Substitutions in a minibinder against defensin-like protein 249

Target, defensin-like protein 249 from Arabidopsis thaliana: EAAGERRQWCPSKQQVFRGSCSDDGGQKCLNDLLWTWNPSVRLSPIYCDCTPKRHNKRLCDCPSMICL

Starting binder, 80 residues: GFEEELEAFRQKPGASHRVVRVKDRYYAQIAVYEKLPGGRPRAFGFALLLKSEEEARRFAEAESIDEAVDLLLELIRAAQ

Here is the predicted structure of the unmutated complex.
């Protein structure tokens, strides 16, 4: 298959939010991701990795590639 | 498909469920929280946009992951 095996039609979503990656940083990322969704999105798997950034921010890398 | 992935949550230790309110919308969420190498948090789960406050109440009142998965599957199928 010429398109390859990555789900390019469901690309990574990386966003920076305020707040640290403390012990619940993954949960914070999932919740913040929902604030960014278009209301037409009804069901999605969610995947988020939290990386701390300067100035009390965090990078949430939440690919939507598991959009089954 | 994703129903099979959702069923797998019945077997994941530490899986949790909750309702998340975003403006006038409610999402049913089931998730497992992990740490990457180096201790960075990771989350993996599903979210479903709910149609009503009643669905949100039913989901929030689930007392186990099995109940939450059963209800989420029911709601997904009813929305089809």
């Amino acid at each position: 298959e010429a398109a390859g095996e990555r789900r390019q039609w469901c690309p990574s979503k990386q966003q920076v939010f305020r707040g640290s990656c403390s012990d619940d940083g993954g949960q914070k990322c999932l919740n913040d991701l929902l604030w960014t969704w278009n209301p037409s999105v009804r069901l999605s798997p969610i995947y988020c990795d939290c990386t701390p950034k300067r100035h009390n921010k965090r990078l949430c890398d939440c690919p939507s590639m598991i959009c089954l | 498909g994703f129903e099979e992935e959702l069923e797998a949550f019945r077997q994941k230790p530490g899986a949790s469920h909750r309702v998340v309110r975003v403006k006038d919308r409610y999402y049913a969420q089931i998730a497992v929280y992990e740490k990457l190498p180096g201790g960075r948090p990771r989350a993996f789960g599903f979210a479903l946009l709910l149609k009503s406050e009643e669905e949100a109440r039913r989901f929030a009142e689930a007392e186990s992951i099995d109940e939450a998965v059963d209800l989420l599957l029911e709601l997904i199928r009813a929305a089809q």

The site combines a target strand, running from L43 to P52, with a helix bearing G26, Q27, L30, L34 and W35. The binder pairs with the strand through backbone hydrogen bonds and lays side chains against the helix. Every structure and binding outcome here is computed, not measured.

Each candidate is made from the parent, the best design so far, and compared with it. Residues belong to the binder unless assigned to the target.

1. After Y27→I, does the binder attach to the target better than before? Prediction: No, it attaches less well. Y27, on the second strand, rests against target L34 and W37. Isoleucine yields no reliable model of the complex, so its contacts are unknown. The larger aromatic side chain may help seat the binder. The starting design remains the parent.

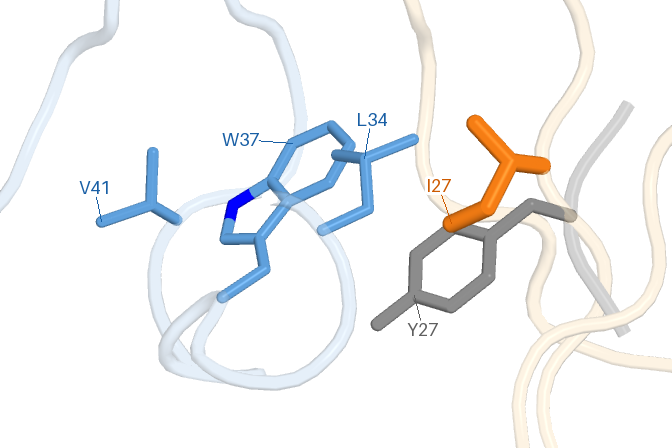
Y27→I near target L34, W37 and V41, with the old side chain gray, the new one orange and target residues blue. Here and below, any dashes link polar atoms that lie close in one sampled model; the text follows the consensus of the predictions, so the two can differ.

2. Does A47→L cost us anything in binding? Prediction: No, it gains binding. On the fourth strand, alanine touches target W37, whereas leucine reaches target L30, L34 and I46. Both make a backbone hydrogen bond to target S44. The longer side chain probably fills hydrophobic space between the target's helix and strand. This candidate becomes the parent.

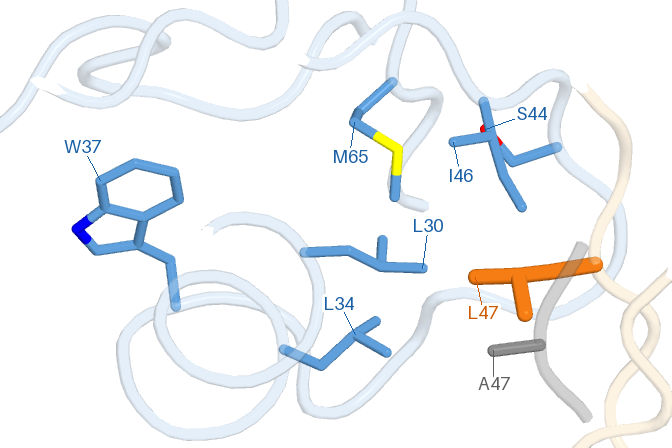
A47→L among target L30, L34, W37, S44 and I46.

3. Do V20→I and P41→S together weaken or strengthen the association? Prediction: They strengthen it. On the third strand, proline's packing gives way to hydrogen bonds from serine to the backbone of target C21, G25 and G26, while pairing with target C50 persists. Position 20, on the first strand, only grazes the target helix either way. The new bonds are a plausible cause, but neither substitution is tested alone. Both carry forward.

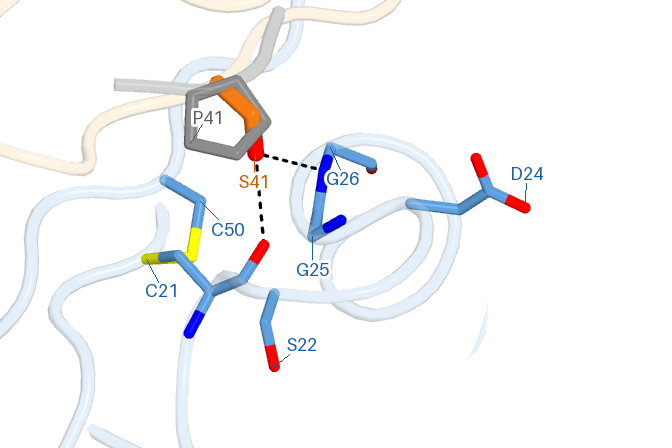
P41→S beside target C21, G25, G26 and C50.

4. What verdict would you give I20→S with R25→V? Prediction: Neutral; binding is flat. Position 20 stays marginal. On the second strand, R25 leans on target P39, while valine merely brushes target N38. A new salt bridge from R18 to target D24 may offset that loss. The parent stays.

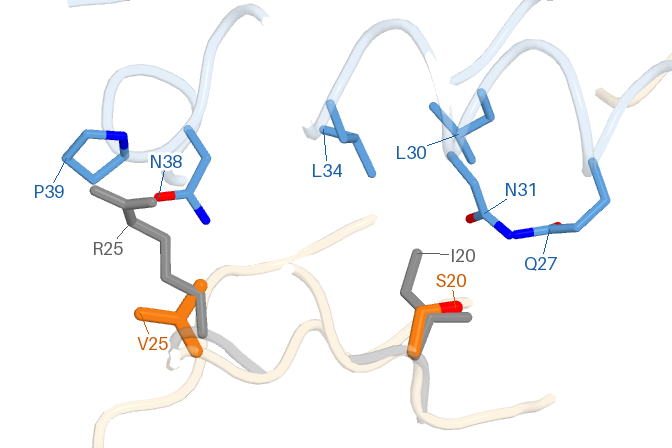
I20→S and R25→V with target Q27, N31, N38 and P39.

5. Does binding get worse or better with F2→S and L47→W? Prediction: Most likely neither. On the first helix, serine gives up most of phenylalanine's contact with target L43, P45 and I66. Tryptophan keeps target L34 and I46, leaves target L30 and spreads to target P39, R42, L43 and S44. Gains and losses may cancel, and neither substitution is kept.

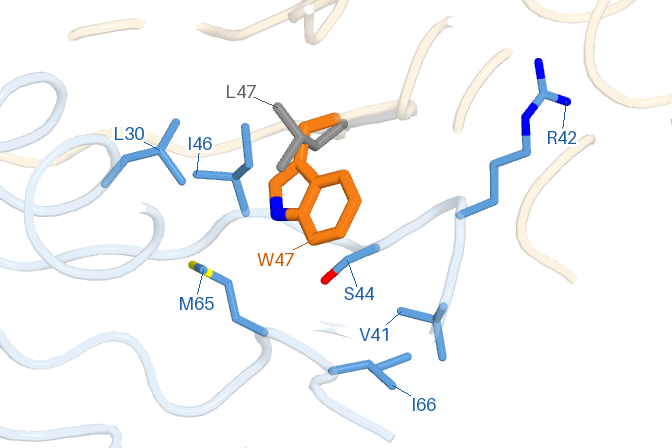
L47→W near target L30, R42, S44 and I46.

6. After F2→I and R42→F, does the binder attach better? Prediction: No, it attaches less well. On the third strand, phenylalanine still lies against target Y47 and D49, but cannot supply arginine's hydrogen bond to the former or salt bridge to the latter. Position 2 retains target L43 but loses target P45 and I66. Either substitution could be responsible, and both are dropped.

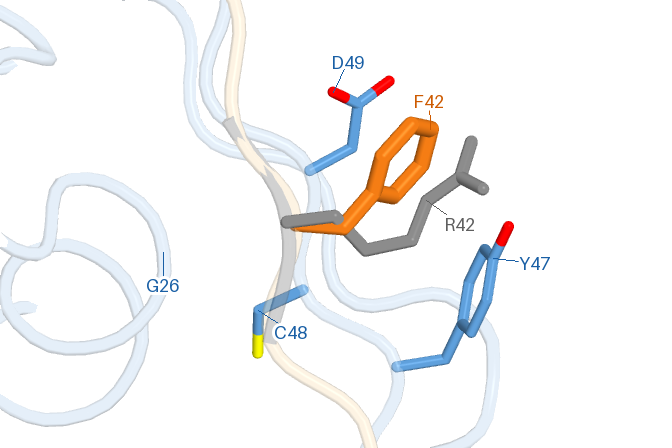
Binder R42→F beside target Y47 and D49.

7. Do I20→A and V22→L cost us any binding? Prediction: No cost; binding holds. On the first strand, leucine covers target L34 and W35 just as valine does, so this hydrophobic patch seems to accept either. Alanine makes no lasting contact, but I20 has little to lose. The parent is unchanged.

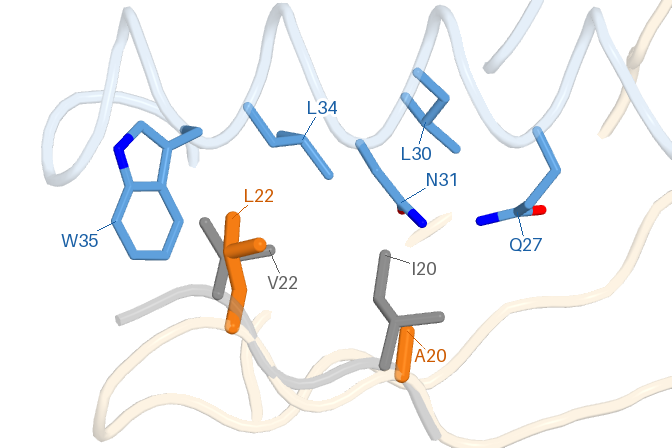
V22→L and I20→A with target Q27, N31, L34 and W35.

8. Do Y33→N and A43→L weaken or strengthen the association? Prediction: They strengthen it. On the third strand, leucine extends alanine's contact with target G26 to target Q27, L30 and I46, preserving the backbone pairing with target C48. On the second strand, asparagine trades tyrosine's contacts with target Q27 for a hydrogen bond to target D24. Fuller hydrophobic packing and the new polar partner could each contribute. Both substitutions enter the parent.

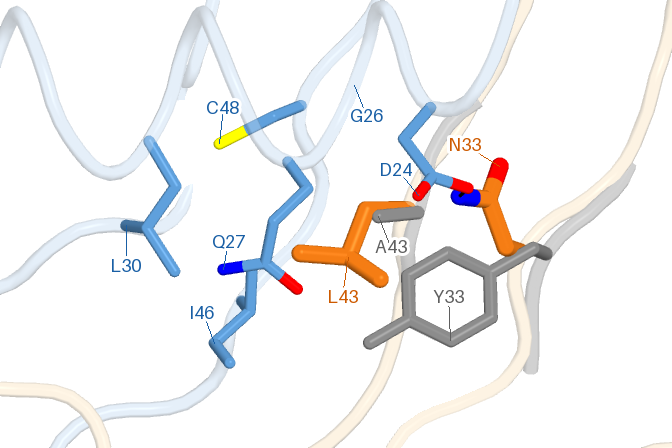
A43→L and Y33→N among target D24, Q27, L30 and I46.

9. What is your verdict on G38→M with S41→V? Prediction: Neutral; binding is flat. Loop position 38 hardly reaches target P52 with either residue. Valine rests on target G25 and keeps the backbone pairing with target C50, but lacks serine's hydrogen bonds to target G25 and G26. New salt bridges, from R18 to target D24 and from R40 to target D49, may compensate. Neither substitution carries forward.

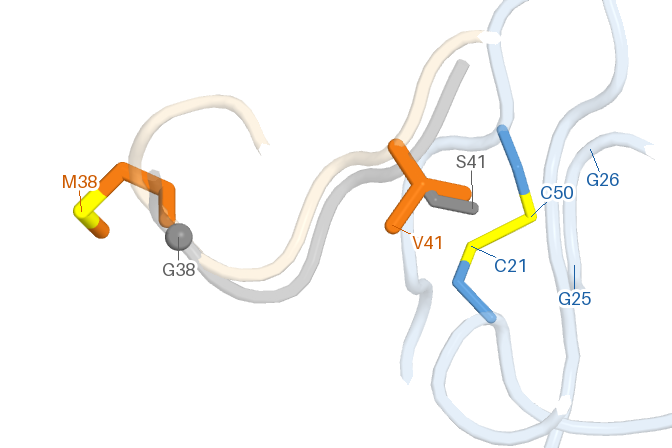
S41→V and G38→M with target C21, G25, G26 and C50.

10. Is binding worse or better with K23→G and Q29→L? Prediction: Worse, most likely. Loop residue K23 lies against target W35 and hydrogen-bonds to its backbone, whereas glycine scarcely meets it. On the second strand, leucine touches target L30 but gives up glutamine's hydrogen bond to target Q27 and contact with target I46. The losses at either position may explain the decline. The parent stands.

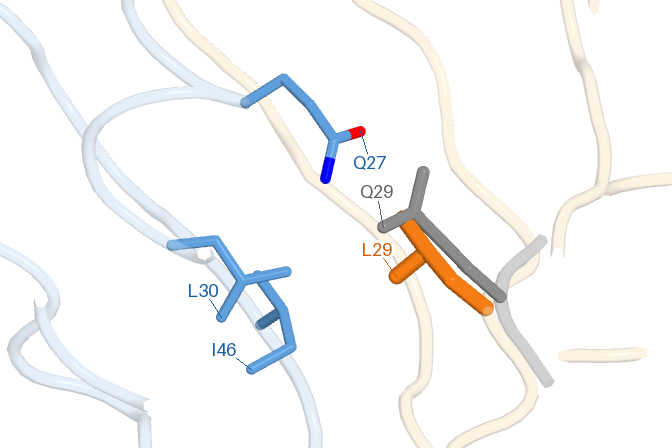
Q29→L near target Q27, L30 and I46.

11. After L50→Y and K51→D, does the binder attach better? Prediction: No, about as before. In this loop, aspartate replaces a positive charge near target R42 with a salt bridge, while tyrosine loses leucine's faint contact with the same residue. The contacts do not explain why the better charge match brings no gain. Neither substitution is kept.

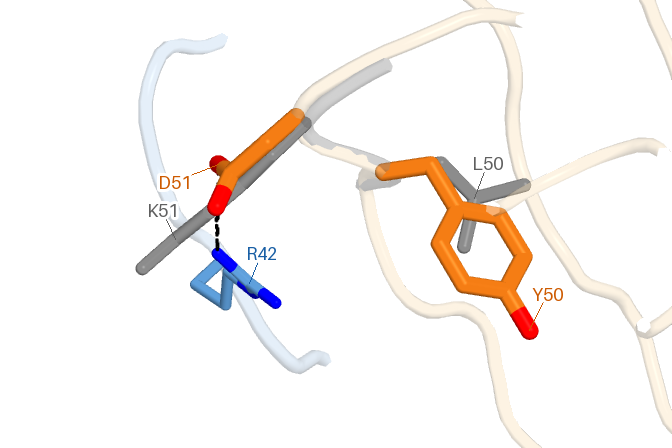
K51→D and L50→Y beside target R42.

12. Do R18→E and R25→K cost anything in binding? Prediction: No cost; binding holds. Position 18, on the first strand, only skims target Q27 with either charge. Lysine hydrogen-bonds to target N38, P39 and S40, the same loop that arginine engages, so it seems to do a similar job. The parent is retained.

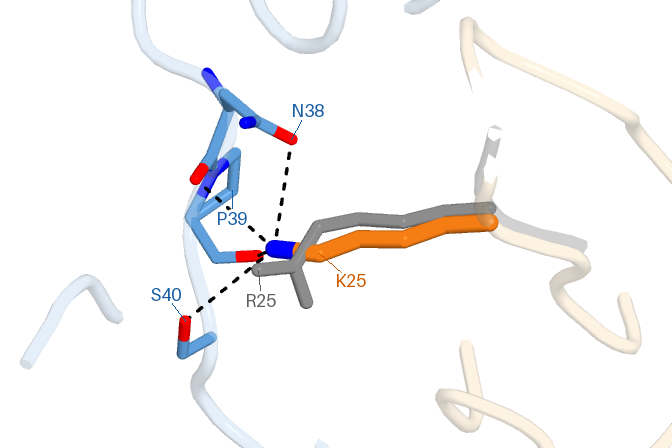
R25→K beside target N38, P39 and S40.

13. Does L72→F weaken or strengthen the association? Prediction: It does neither. On the third helix, leucine has no stable contact with the target, while phenylalanine reaches target L43. F2, L48 and I76 already touch that residue, so further cover may add little. The parent keeps L72.

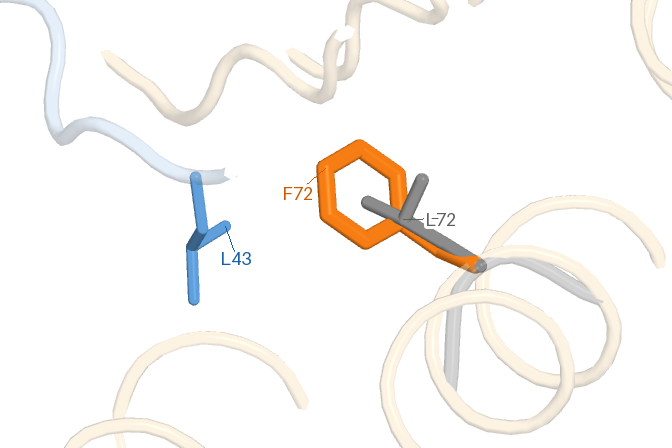
L72→F next to target L43.

14. What verdict would you give S41→L with R42→V? Prediction: Neutral; binding is flat. Leucine exchanges serine's side-chain hydrogen bonds for packing against target C21, D23, D24 and G25. Valine stays against target Y47 and D49 without arginine's polar bonds, but R40 now forms a salt bridge to target D49, perhaps standing in for it. The parent stays.

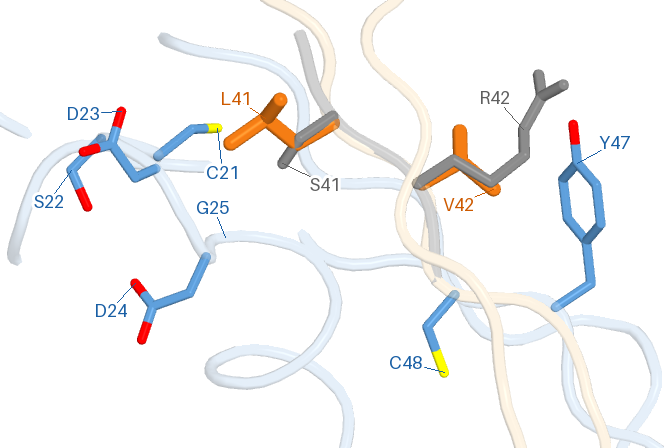
Binder S41→L and R42→V with target C21, D23, D24, G25 and Y47.

The best design overall is candidate 8, which carries V20→I, Y33→N, P41→S, A43→L and A47→L. Its predicted binding is far better than that of the starting design, and its interface is modelled with confidence.

Final binder: GFEEELEAFRQKPGASHRVIRVKDRYYAQIAVNEKLPGGRSRLFGFLLLLKSEEEARRFAEAESIDEAVDLLLELIRAAQ

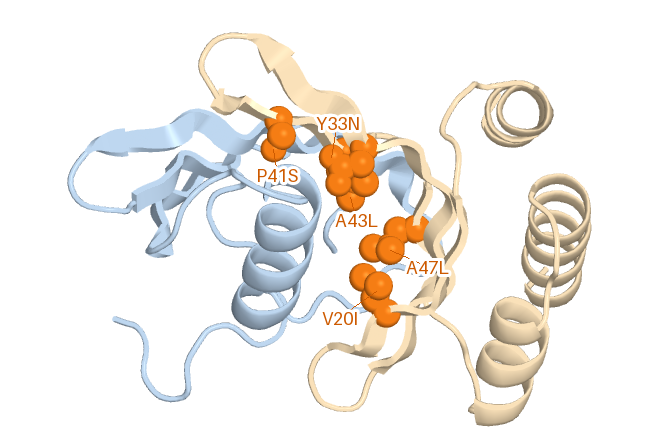
The final complex, with the target pale blue, the binder pale orange and side chains that differ from the start shown as orange spheres.

What does this target want from a binder? The predictions favor a backbone that pairs with the target's strand and adjoining loop, joining binder positions 41, 43, 45, 47 and 49 to target C50, C48, I46, S44 and R42. On that frame they favor leucine over alanine at 43 and 47, reaching the hydrophobic surface around target L30 and I46. Only the gain at 47 is shown by a lone substitution. Tyrosine at 27 and valine or leucine at 22 cover the patch around target L34 and W35.

Around this core, the favored design has polar side chains: K23 for the backbone of target W35, Q29 for target Q27, N33 for target D24, S41 for the backbone of target G25 and G26, and R42 for target D49. These preferences come from paired substitutions, and predicted binding holds in some candidates with aliphatic residues at 41 or 42.

The predictions argue against Y27→I, against F2→I with R42→F, and against K23→G with Q29→L. They also show that an added contact need not help: neither the salt bridge from D51 nor the packing from F72 comes with better predicted binding.